The target is large ribosomal subunit protein bL17 from Erythrobacter litoralis.

Target sequence: MRHGISQRKLSRKSGHRKALFRNMSAALIKHEQIVTTLPKAKELRPYVEKLITLAKRGGLSNRRLAMGRLQDETQLKKLFDELADRYSDRDGGYTRIVKAGYRASDSAQLAVIELVDRDEDAKGQDSGPVMVDEDDFAEA

Starting minibinder: MSDEEILEKFQEIMDKMFSANKEDQKETAKKALEELLELFPDEVTEFLKKKKAKEPYEKWSFKKLDNYVLQIILNLIFNNPERKELYYKKNQ

Backbone model:
């Protein structure tokens, strides 16, 4: 029986959670490869793939919809100017998730989420996947 | 060391940190960072420099050590084309 304490994931933190995925989406678009927990990576995937779909459709109305979700003008420009063309011949599946072990401090299962056919120079010459995590966005 | 041996070493380091007793976990993580610095001194030094770590790692919390060790390992994997492809093959 699933009674007792109500699910804490239904808490009043929907705004915080929305900001988290907005920030992670911007990071993924910017760096094209990030590290987060596996559950967050799986949830981020449809969020970002919807953004790419809007960019592929193009036009002012889709740009405004994507801006509402992303709220990052620099990454919105990249999304529409670069990513839309990159994935013009692909019908979905714009991201890949790879398991990256477990974080000892909280036992969280980690994953790398990255764009398929990513620009390896987007992360910078000496950076790997950018670690993105709930603590990085808690203040935002 | 071959890339396969390096990936095995990284997994060994991560396994040691994950399985460490609670009272040993900070020391285990410090040793992990030191081992990475010994194996890849230039890359690890550059990583730490870019993070602008003001305090020596001996003063870091376990959470910070854990996160940095993981970030360093993943950077060492994904910034090397051959190691990256081998990692994809092993972790698909």
């Amino acid at each position: 029986m699933r009674h007792g304490i109500s699910q804490r994931k239904l808490s009043r933190k929907s705004g915080h959670r929305k900001a988290l995925f907005r920030n992670m989406s911007a990071a993924l678009i910017k760096h094209e490869q990030i590290v987060t927990t596996l559950p967050k990576a799986k949830e981020l995937r449809p969020y970002v793939e919807k953004l790419i779909t809007l960019a592929k459709r193009g036009g002012l109305s889709n740009r405004r919809l994507a801006m509402g979700r992303l709220q990052d003008e620099t990454q919105l420009k990249k999304l529409f100017d670069e990513l839309a063309d990159r994935y013009s011949d692909r019908d979905g599946g714009y991201t890949r998730i790879v398991k990256a072990g477990y974080r000892a401090s909280d036992s969280a299962q980690l994953a790398v989420i990255e764009l398929v056919d990513r620009d390896e120079d987007a992360k910078g010459q000496d950076s790997g996947p950018v670690m993105v995590d709930e603590d990085d966005f808690a203040e935002a | 060391m071959s890339d396969e041996e390096i990936l095995e070493k990284f997994q060994e380091i991560m396994d040691k940190m994950f399985s460490a007793n609670k009272e040993d976990q900070k020391e285990t993580a410090k040793k992990a960072l030191e081992e990475l610095l010994e194996l890849f001194p230039d890359e690890v030094t550059e990583f730490l420099k870019k993070k602008k770590a003001k305090e020596p790692y001996e003063k870091w919390s376990f959470k910070k050590l854990d996160n940095y060790v993981l970030q360093i390992i993943l950077n060492l994997i994904f910034n090397n084309p051959e190691r990256k492809e081998l990692y994809y093959k092993k972790n698909q």

All structures and effects described here come from computation, and none was measured in an experiment.

The first design changed the binder's L to M at position 74, in helix 4, where the leucine rested against the target's V35 and A100. It was predicted to bind far worse, and the binder could no longer be placed reliably on the target. Methionine is also hydrophobic, but it is longer and more flexible, so this patch probably depends on the branched shape of leucine. The starting design remained the parent sequence.

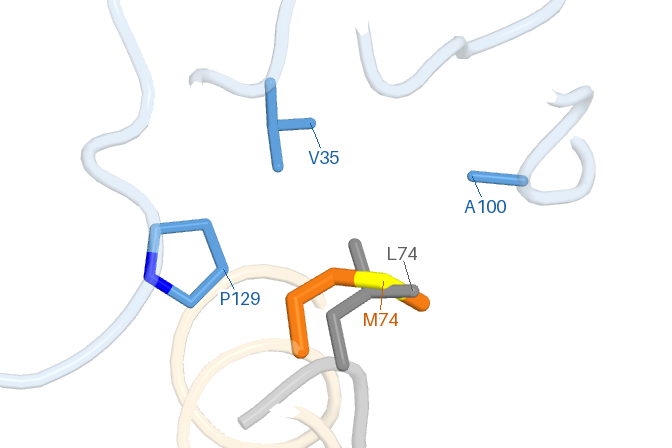
L to M at position 74 near the target's V35, A100 and P129, with the old side chain gray, the new one orange and target residues blue. In every panel, a dashed line is a polar contact in that particular model; the description keeps to bonds found in a majority of the models.

Next came K to F at position 50, in helix 3, where the lysine formed a salt bridge with the target's D126. Computed binding was essentially unchanged, and the change was not kept. The phenylalanine found no lasting contact with the target. The salt bridge therefore seemed to add little, as is common for charge pairs exposed to water.

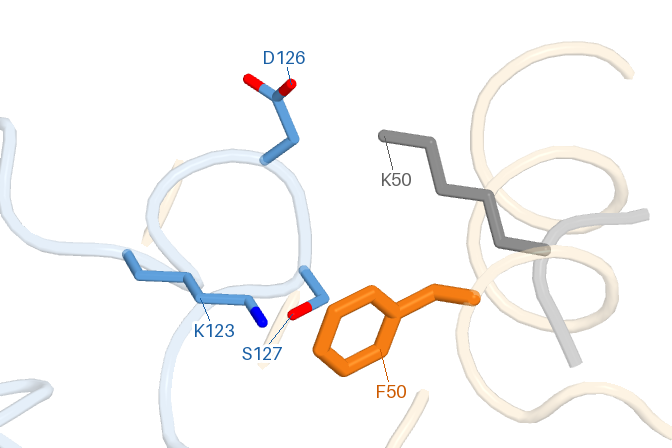
K to F at position 50, with the target's K123, D126 and S127.

Two neighbors in helix 4 were then changed together, F to P at position 78 and N to Q at position 79. F78 lay against the target's Q33, V112 and P129, while N79 hydrogen bonded to the backbone of its S127 and G128. Predicted affinity was far lower, and the model gave no dependable arrangement of the complex. Proline removes the aromatic ring and tends to disrupt a helix, which makes it the likelier cause, although the two changes were not separated.

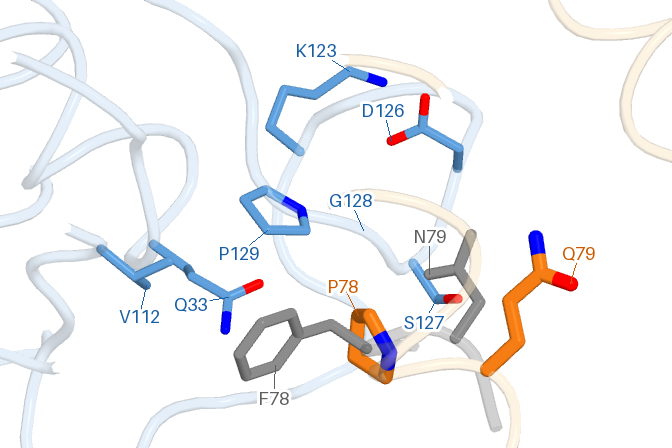
F to P at position 78 and N to Q at position 79, with the target's Q33, V112, S127, G128 and P129.

Another design changed N to L at position 75, also in helix 4. The asparagine touched the target's G128 and hydrogen bonded to its backbone. This design was predicted to bind better and became the parent sequence. The leucine gave up the hydrogen bond and lay along both S127 and G128, while the binder's Y88 gained a hydrogen bond to the target's R96. Glycine leaves the backbone accessible, and covering that stretch with a medium-sized nonpolar side chain may be worth more than a bond that competes with water. Leucine also suits a helix better than asparagine does.

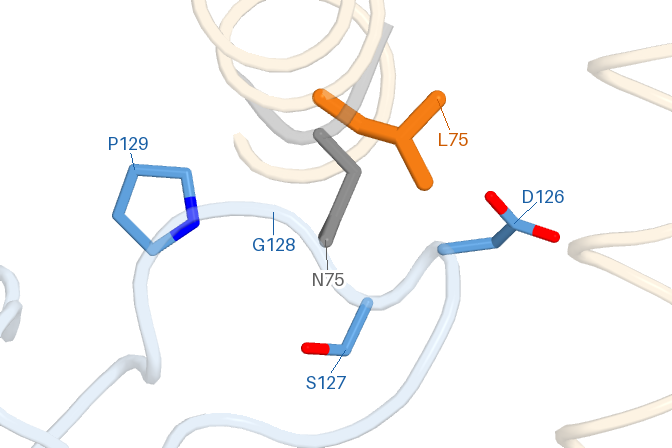
N to L at position 75 beside the target's loop from D126 to P129.

On this parent, F to V at position 18 was combined with Q to K at position 71. F18, in helix 1, contacted the target's Y102 and S107, and Q71, in helix 4, touched its M131. Computed binding went down. V18 met Y102 and A104, and K71 stayed against M131. Elsewhere, the binder's K50 lost a hydrogen bond to the backbone of the target's Q125, and Y88 lost its hold on the target's R96. Those distant losses might reflect a small shift of the binder, but neither change could be blamed individually.

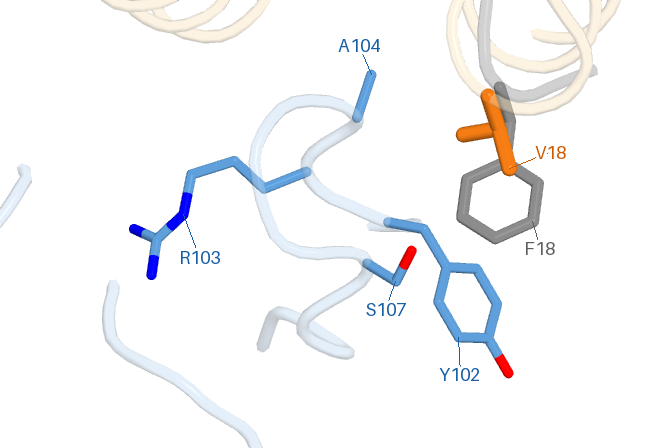
F to V at position 18, with the target's Y102, R103, A104 and S107.

Q to K at position 71 was also tried with N to K at position 67, one helical turn away. N67 only grazed the target's R103, and Q71 touched its M131. The design scored about level with the parent sequence and was not adopted. Both lysines lay against M131, and K71 hydrogen bonded to the backbone of the target's S127 and P129. The binder's L70 traded R103 for M131, its D66 lost some contact with S105, and its C-terminal end picked up contacts with the target's R96 and K99. The gains and losses may simply have cancelled.

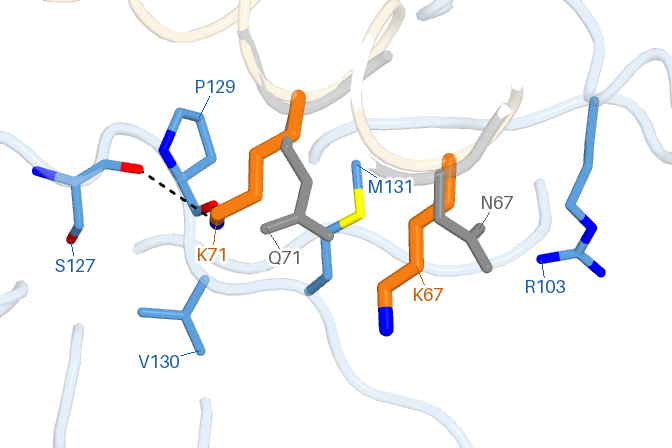
Q to K at position 71 and N to K at position 67, with the target's R103, S127, P129 and M131.

F to V at position 18 was then paired with L to I at position 70. F18 contacted the target's Y102 and S107, and L70, in helix 4, leaned on its R103. Predicted affinity was higher, and both changes entered the parent sequence. V18 again met Y102 and A104, while I70 kept R103 and also reached the target's L110 and M131. Isoleucine branches closer to the backbone than leucine, which may fit this largely nonpolar surface better. Since V18 had also appeared in a design that scored lower, I70 is the more tempting explanation, but it was never tested alone.

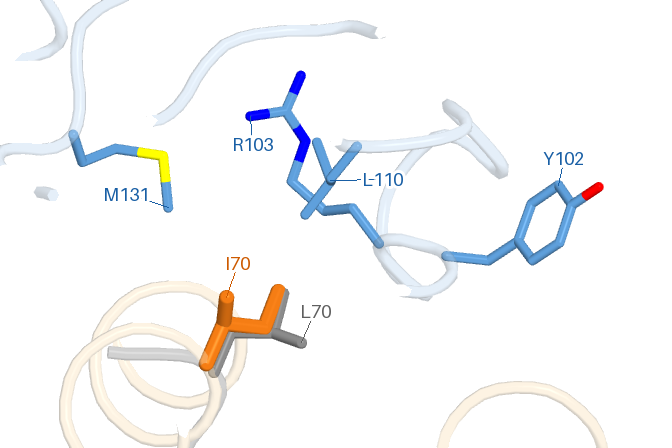
L to I at position 70, with the target's Y102, R103, L110 and M131.

The next design changed N to K at position 21 and Y to V at position 88. N21 sat in a loop with no persistent target contact. Y88, in helix 5, lay over the target's R96, V98 and E114 and hydrogen bonded to both charged residues. The pair was predicted to stabilize the complex and was carried forward. K21 made no lasting contact either, and V88 touched only V98. However, the binder's K84 switched its salt bridge from the target's E120 to E114, though it also came near the like-charged R96. The binder's F78 gained contact with V98, while I70 lost M131. Removing the bulky tyrosine plausibly let its neighbors settle against the target's strands, although a contribution from K21 cannot be excluded.

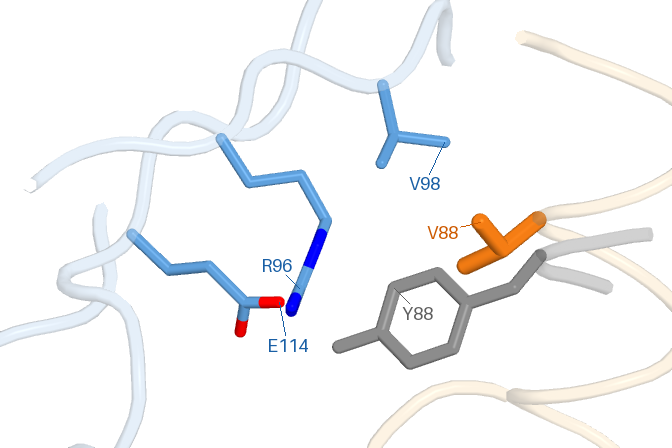
Y to V at position 88, with the target's R96, V98 and E114.

N to Q at position 79 was next combined with N to Y at position 91. In the current parent, N79 hydrogen bonded to the target's K123 and the backbone of S127. N91, in helix 5, rested against the target's K99 and shared a backbone hydrogen bond with it. The design scored below the parent sequence. Q79 lost its hydrogen bonds and merely brushed the target's D126, and Y91 kept only the backbone bond. Glutamine's extra carbon probably put the amide out of position, though the lost contact at 91 could also have mattered.

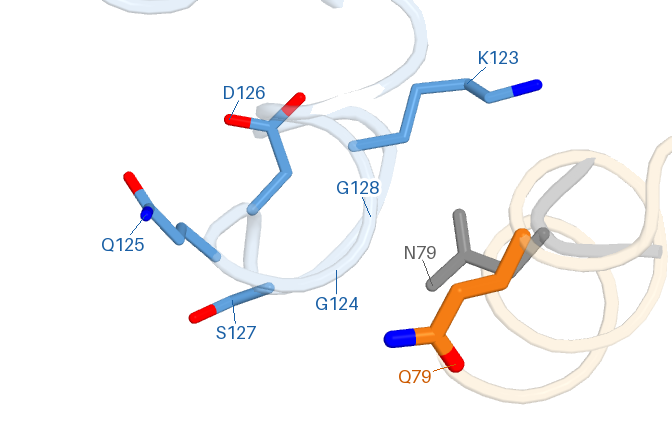
N to Q at position 79 beside the target's loop from K123 to G128.

Another design changed V to T at position 44 and L to Y at position 75. V44, in helix 3, had no regular contact with the target, whereas L75 covered its S127 and G128. This was predicted to bind worse. T44 still made no steady contact. Y75 spread across the target's D126, S127 and G128 and hydrogen bonded to the D126 backbone, but the binder's N79 lost its bonds to K123 and S127. The larger ring may have disturbed the loop that N79 held, and the polar threonine could have had a cost within the binder.

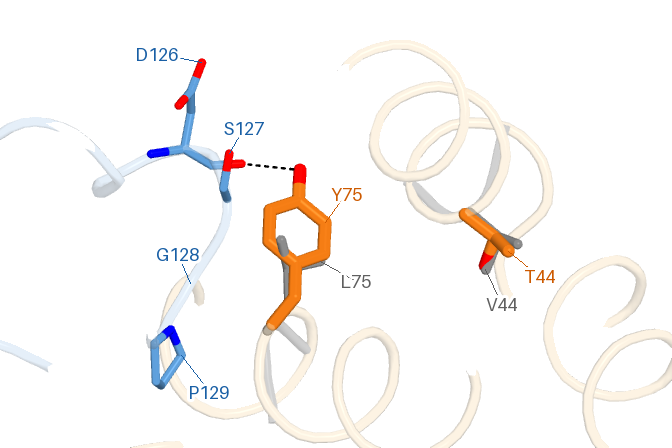
L to Y at position 75 and V to T at position 44, with the target's D126, S127, G128 and P129.

F to S at position 62 altered a helix 4 residue that sat against the target's A104 and S105. Predicted affinity fell. The serine kept no consistent contact with the target, presumably because it was too small and polar to cover that loop as the ring had.

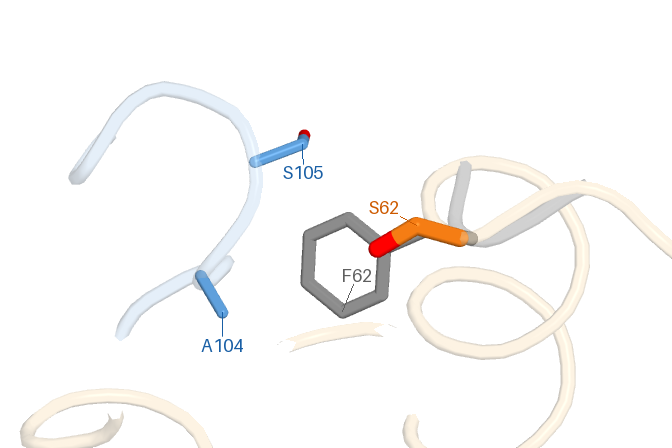
F to S at position 62, with the target's A104 and S105.

L to I at position 86 involved a helix 5 residue with no sustained target contact. Computed binding stayed about the same, and the parent sequence was retained. The isoleucine did not engage the target either, as might be expected for a conservative swap outside the interface.

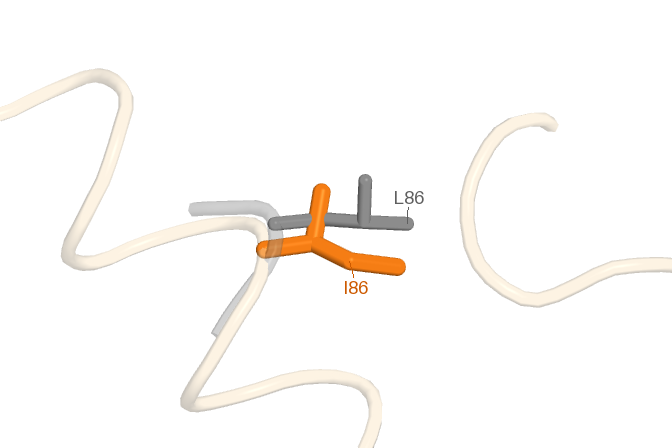
L to I at position 86, with no target residue close enough to be drawn.

The following design changed D to P at position 66, in helix 4. The aspartate nestled against the target's A104 and S105, hydrogen bonding to the backbone of both and to the S105 side chain. Computed binding went down sharply. P66 hardly reached A104, the binder's V18 lost A104, and its F62 lost both A104 and S105. A carboxylate is well suited to accepting bonds from a loop's backbone NH groups, so D66 probably held this loop in place for its neighbors. Proline could not do that and may also have distorted the helix.

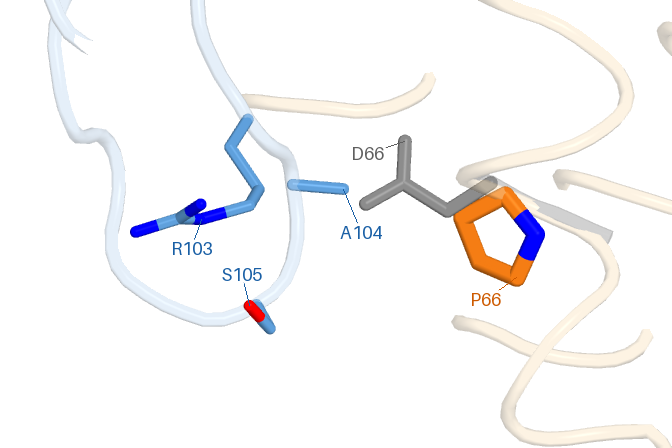
D to P at position 66, with the target's R103, A104 and S105.

A reversion, V to F at position 18, was combined with L to Q at position 75. V18 touched the target's Y102 and A104, and L75 lay along its S127 and G128. The design scored below the parent sequence. F18 added contact with S107, Q75 hydrogen bonded to the S127 backbone, and the binder's K63 gained a salt bridge with the target's D135. As with tyrosine at 75, though, N79 lost its bonds to K123 and S127. This suggests that a hydrogen-bonding side chain at 75 can interfere with N79, although the effect of F18 was not separated out.

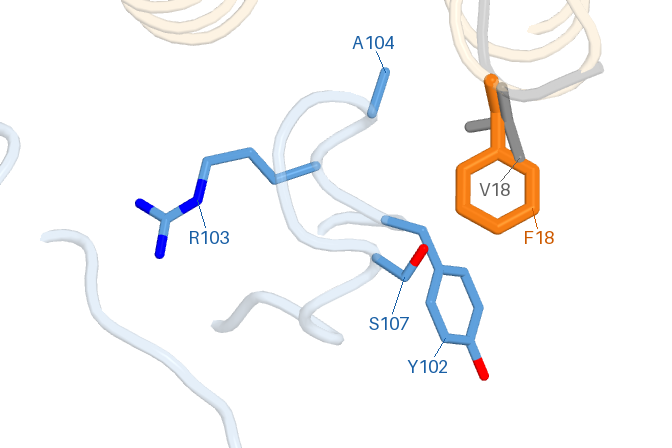
V to F at position 18, with the target's Y102, R103, A104 and S107.

L to P at position 74 was tried together with N to H at position 79. L74 now sat among the target's V35, A100, V112 and P129, and N79 bonded to its K123 and S127. The pair was predicted to destabilize the complex severely. P74 retained only V35, while H79 touched and hydrogen bonded to S127 without reaching K123. The binder's L75 also came away from S127 and G128. Proline likely both emptied the hydrophobic site and bent helix 4, and the poor prediction for methionine had already marked position 74 as sensitive. The histidine's share remained unknown.

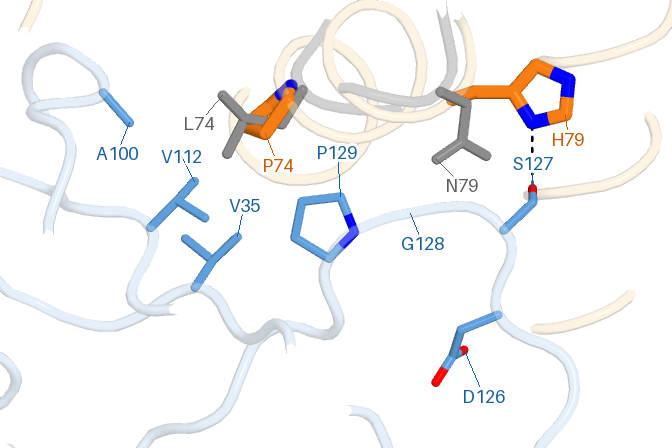
L to P at position 74 and N to H at position 79, with the target's V35, A100, V112, S127 and P129.

Another pair was D to F at position 66 and Q to R at position 71. D66 hydrogen bonded to the target's A104 and S105, and Q71 touched its M131. This design was predicted to bind much worse. F66 lay against Y102, R103 and A104 without any hydrogen bonds, and R71 stayed on M131. The binder's V18, F62 and I70 lost contact with A104, S105 and R103, respectively. Arginine may have contributed, but the resemblance to the proline result points to the loss of the aspartate's bonds, for which added nonpolar surface apparently did not compensate.

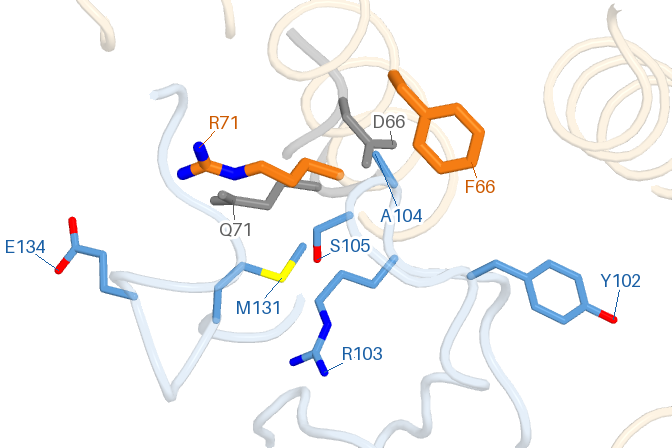
D to F at position 66 and Q to R at position 71, with the target's Y102, R103, A104, S105 and M131.

K to I at position 84 replaced a helix 5 lysine that formed a salt bridge with the target's E114, close to its positively charged R96 and R118. Predicted affinity was far lower. I84 made only glancing contact with R96, the binder's N91 lost its hold on the target's K99, and N79 moved its backbone-directed bond from S127 to G128. The salt bridge seems to have outweighed the nearby repulsion and helped secure helix 5. Unlike the bridge at position 50, it could not be traded for a hydrophobic side chain.

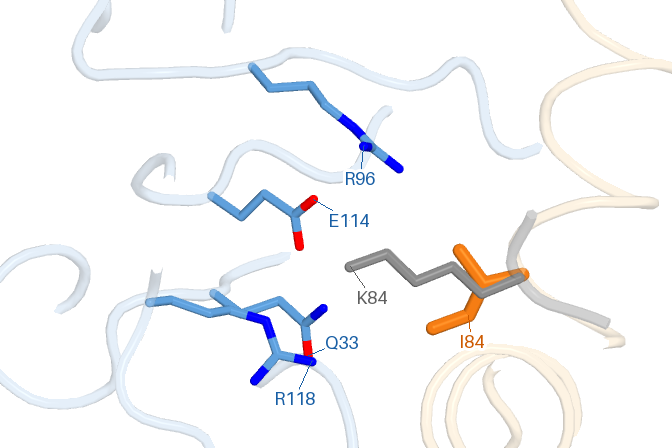
K to I at position 84, with the target's Q33, R96, E114 and R118.

The best design overall carried F to V at position 18, N to K at position 21, L to I at position 70, N to L at position 75 and Y to V at position 88. It was predicted to bind far better than the starting design, with a confidently modelled interface.

Final sequence: MSDEEILEKFQEIMDKMVSAKKEDQKETAKKALEELLELFPDEVTEFLKKKKAKEPYEKWSFKKLDNYVIQIILLLIFNNPERKELYVKKNQ

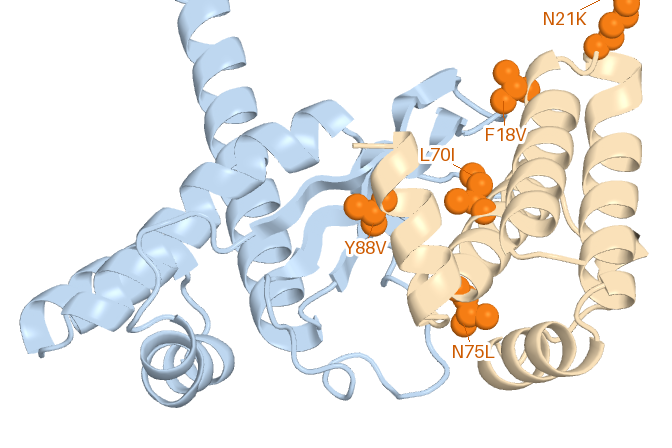
The final complex, with the target pale blue, the binder pale orange and the side chains that differ from the start as orange spheres.

For this target, the predictions favor a binder whose helix 4 carries most of the interface. At its center, they favor leucine at 74 and an aromatic ring at 78, against the target's V35, V98, A100, V112 and P129. Aspartate at 66 is favored for bonding to the target's A104 and S105, flanked by a large nonpolar residue at 62. Along the target's loop from K123 to G128, the preferred pairing is leucine at 75 with the short amide of asparagine at 79. Helix 5 does best with lysine at 84 facing the target's E114. Isoleucine at 70 and valines at 18 and 88 belong to the best design, with the caveat that each arrived alongside another change.

The predictions argue against proline in helix 4, methionine at 74, serine at 62, and nonpolar replacements for D66 or K84. More tentatively, they disfavor polar or bulky residues at 75 and larger ones at 79. Positions 50 and 86 tolerated the changes tried, and new hydrogen bonds or salt bridges brought no predicted benefit when they came with the loss of established contacts.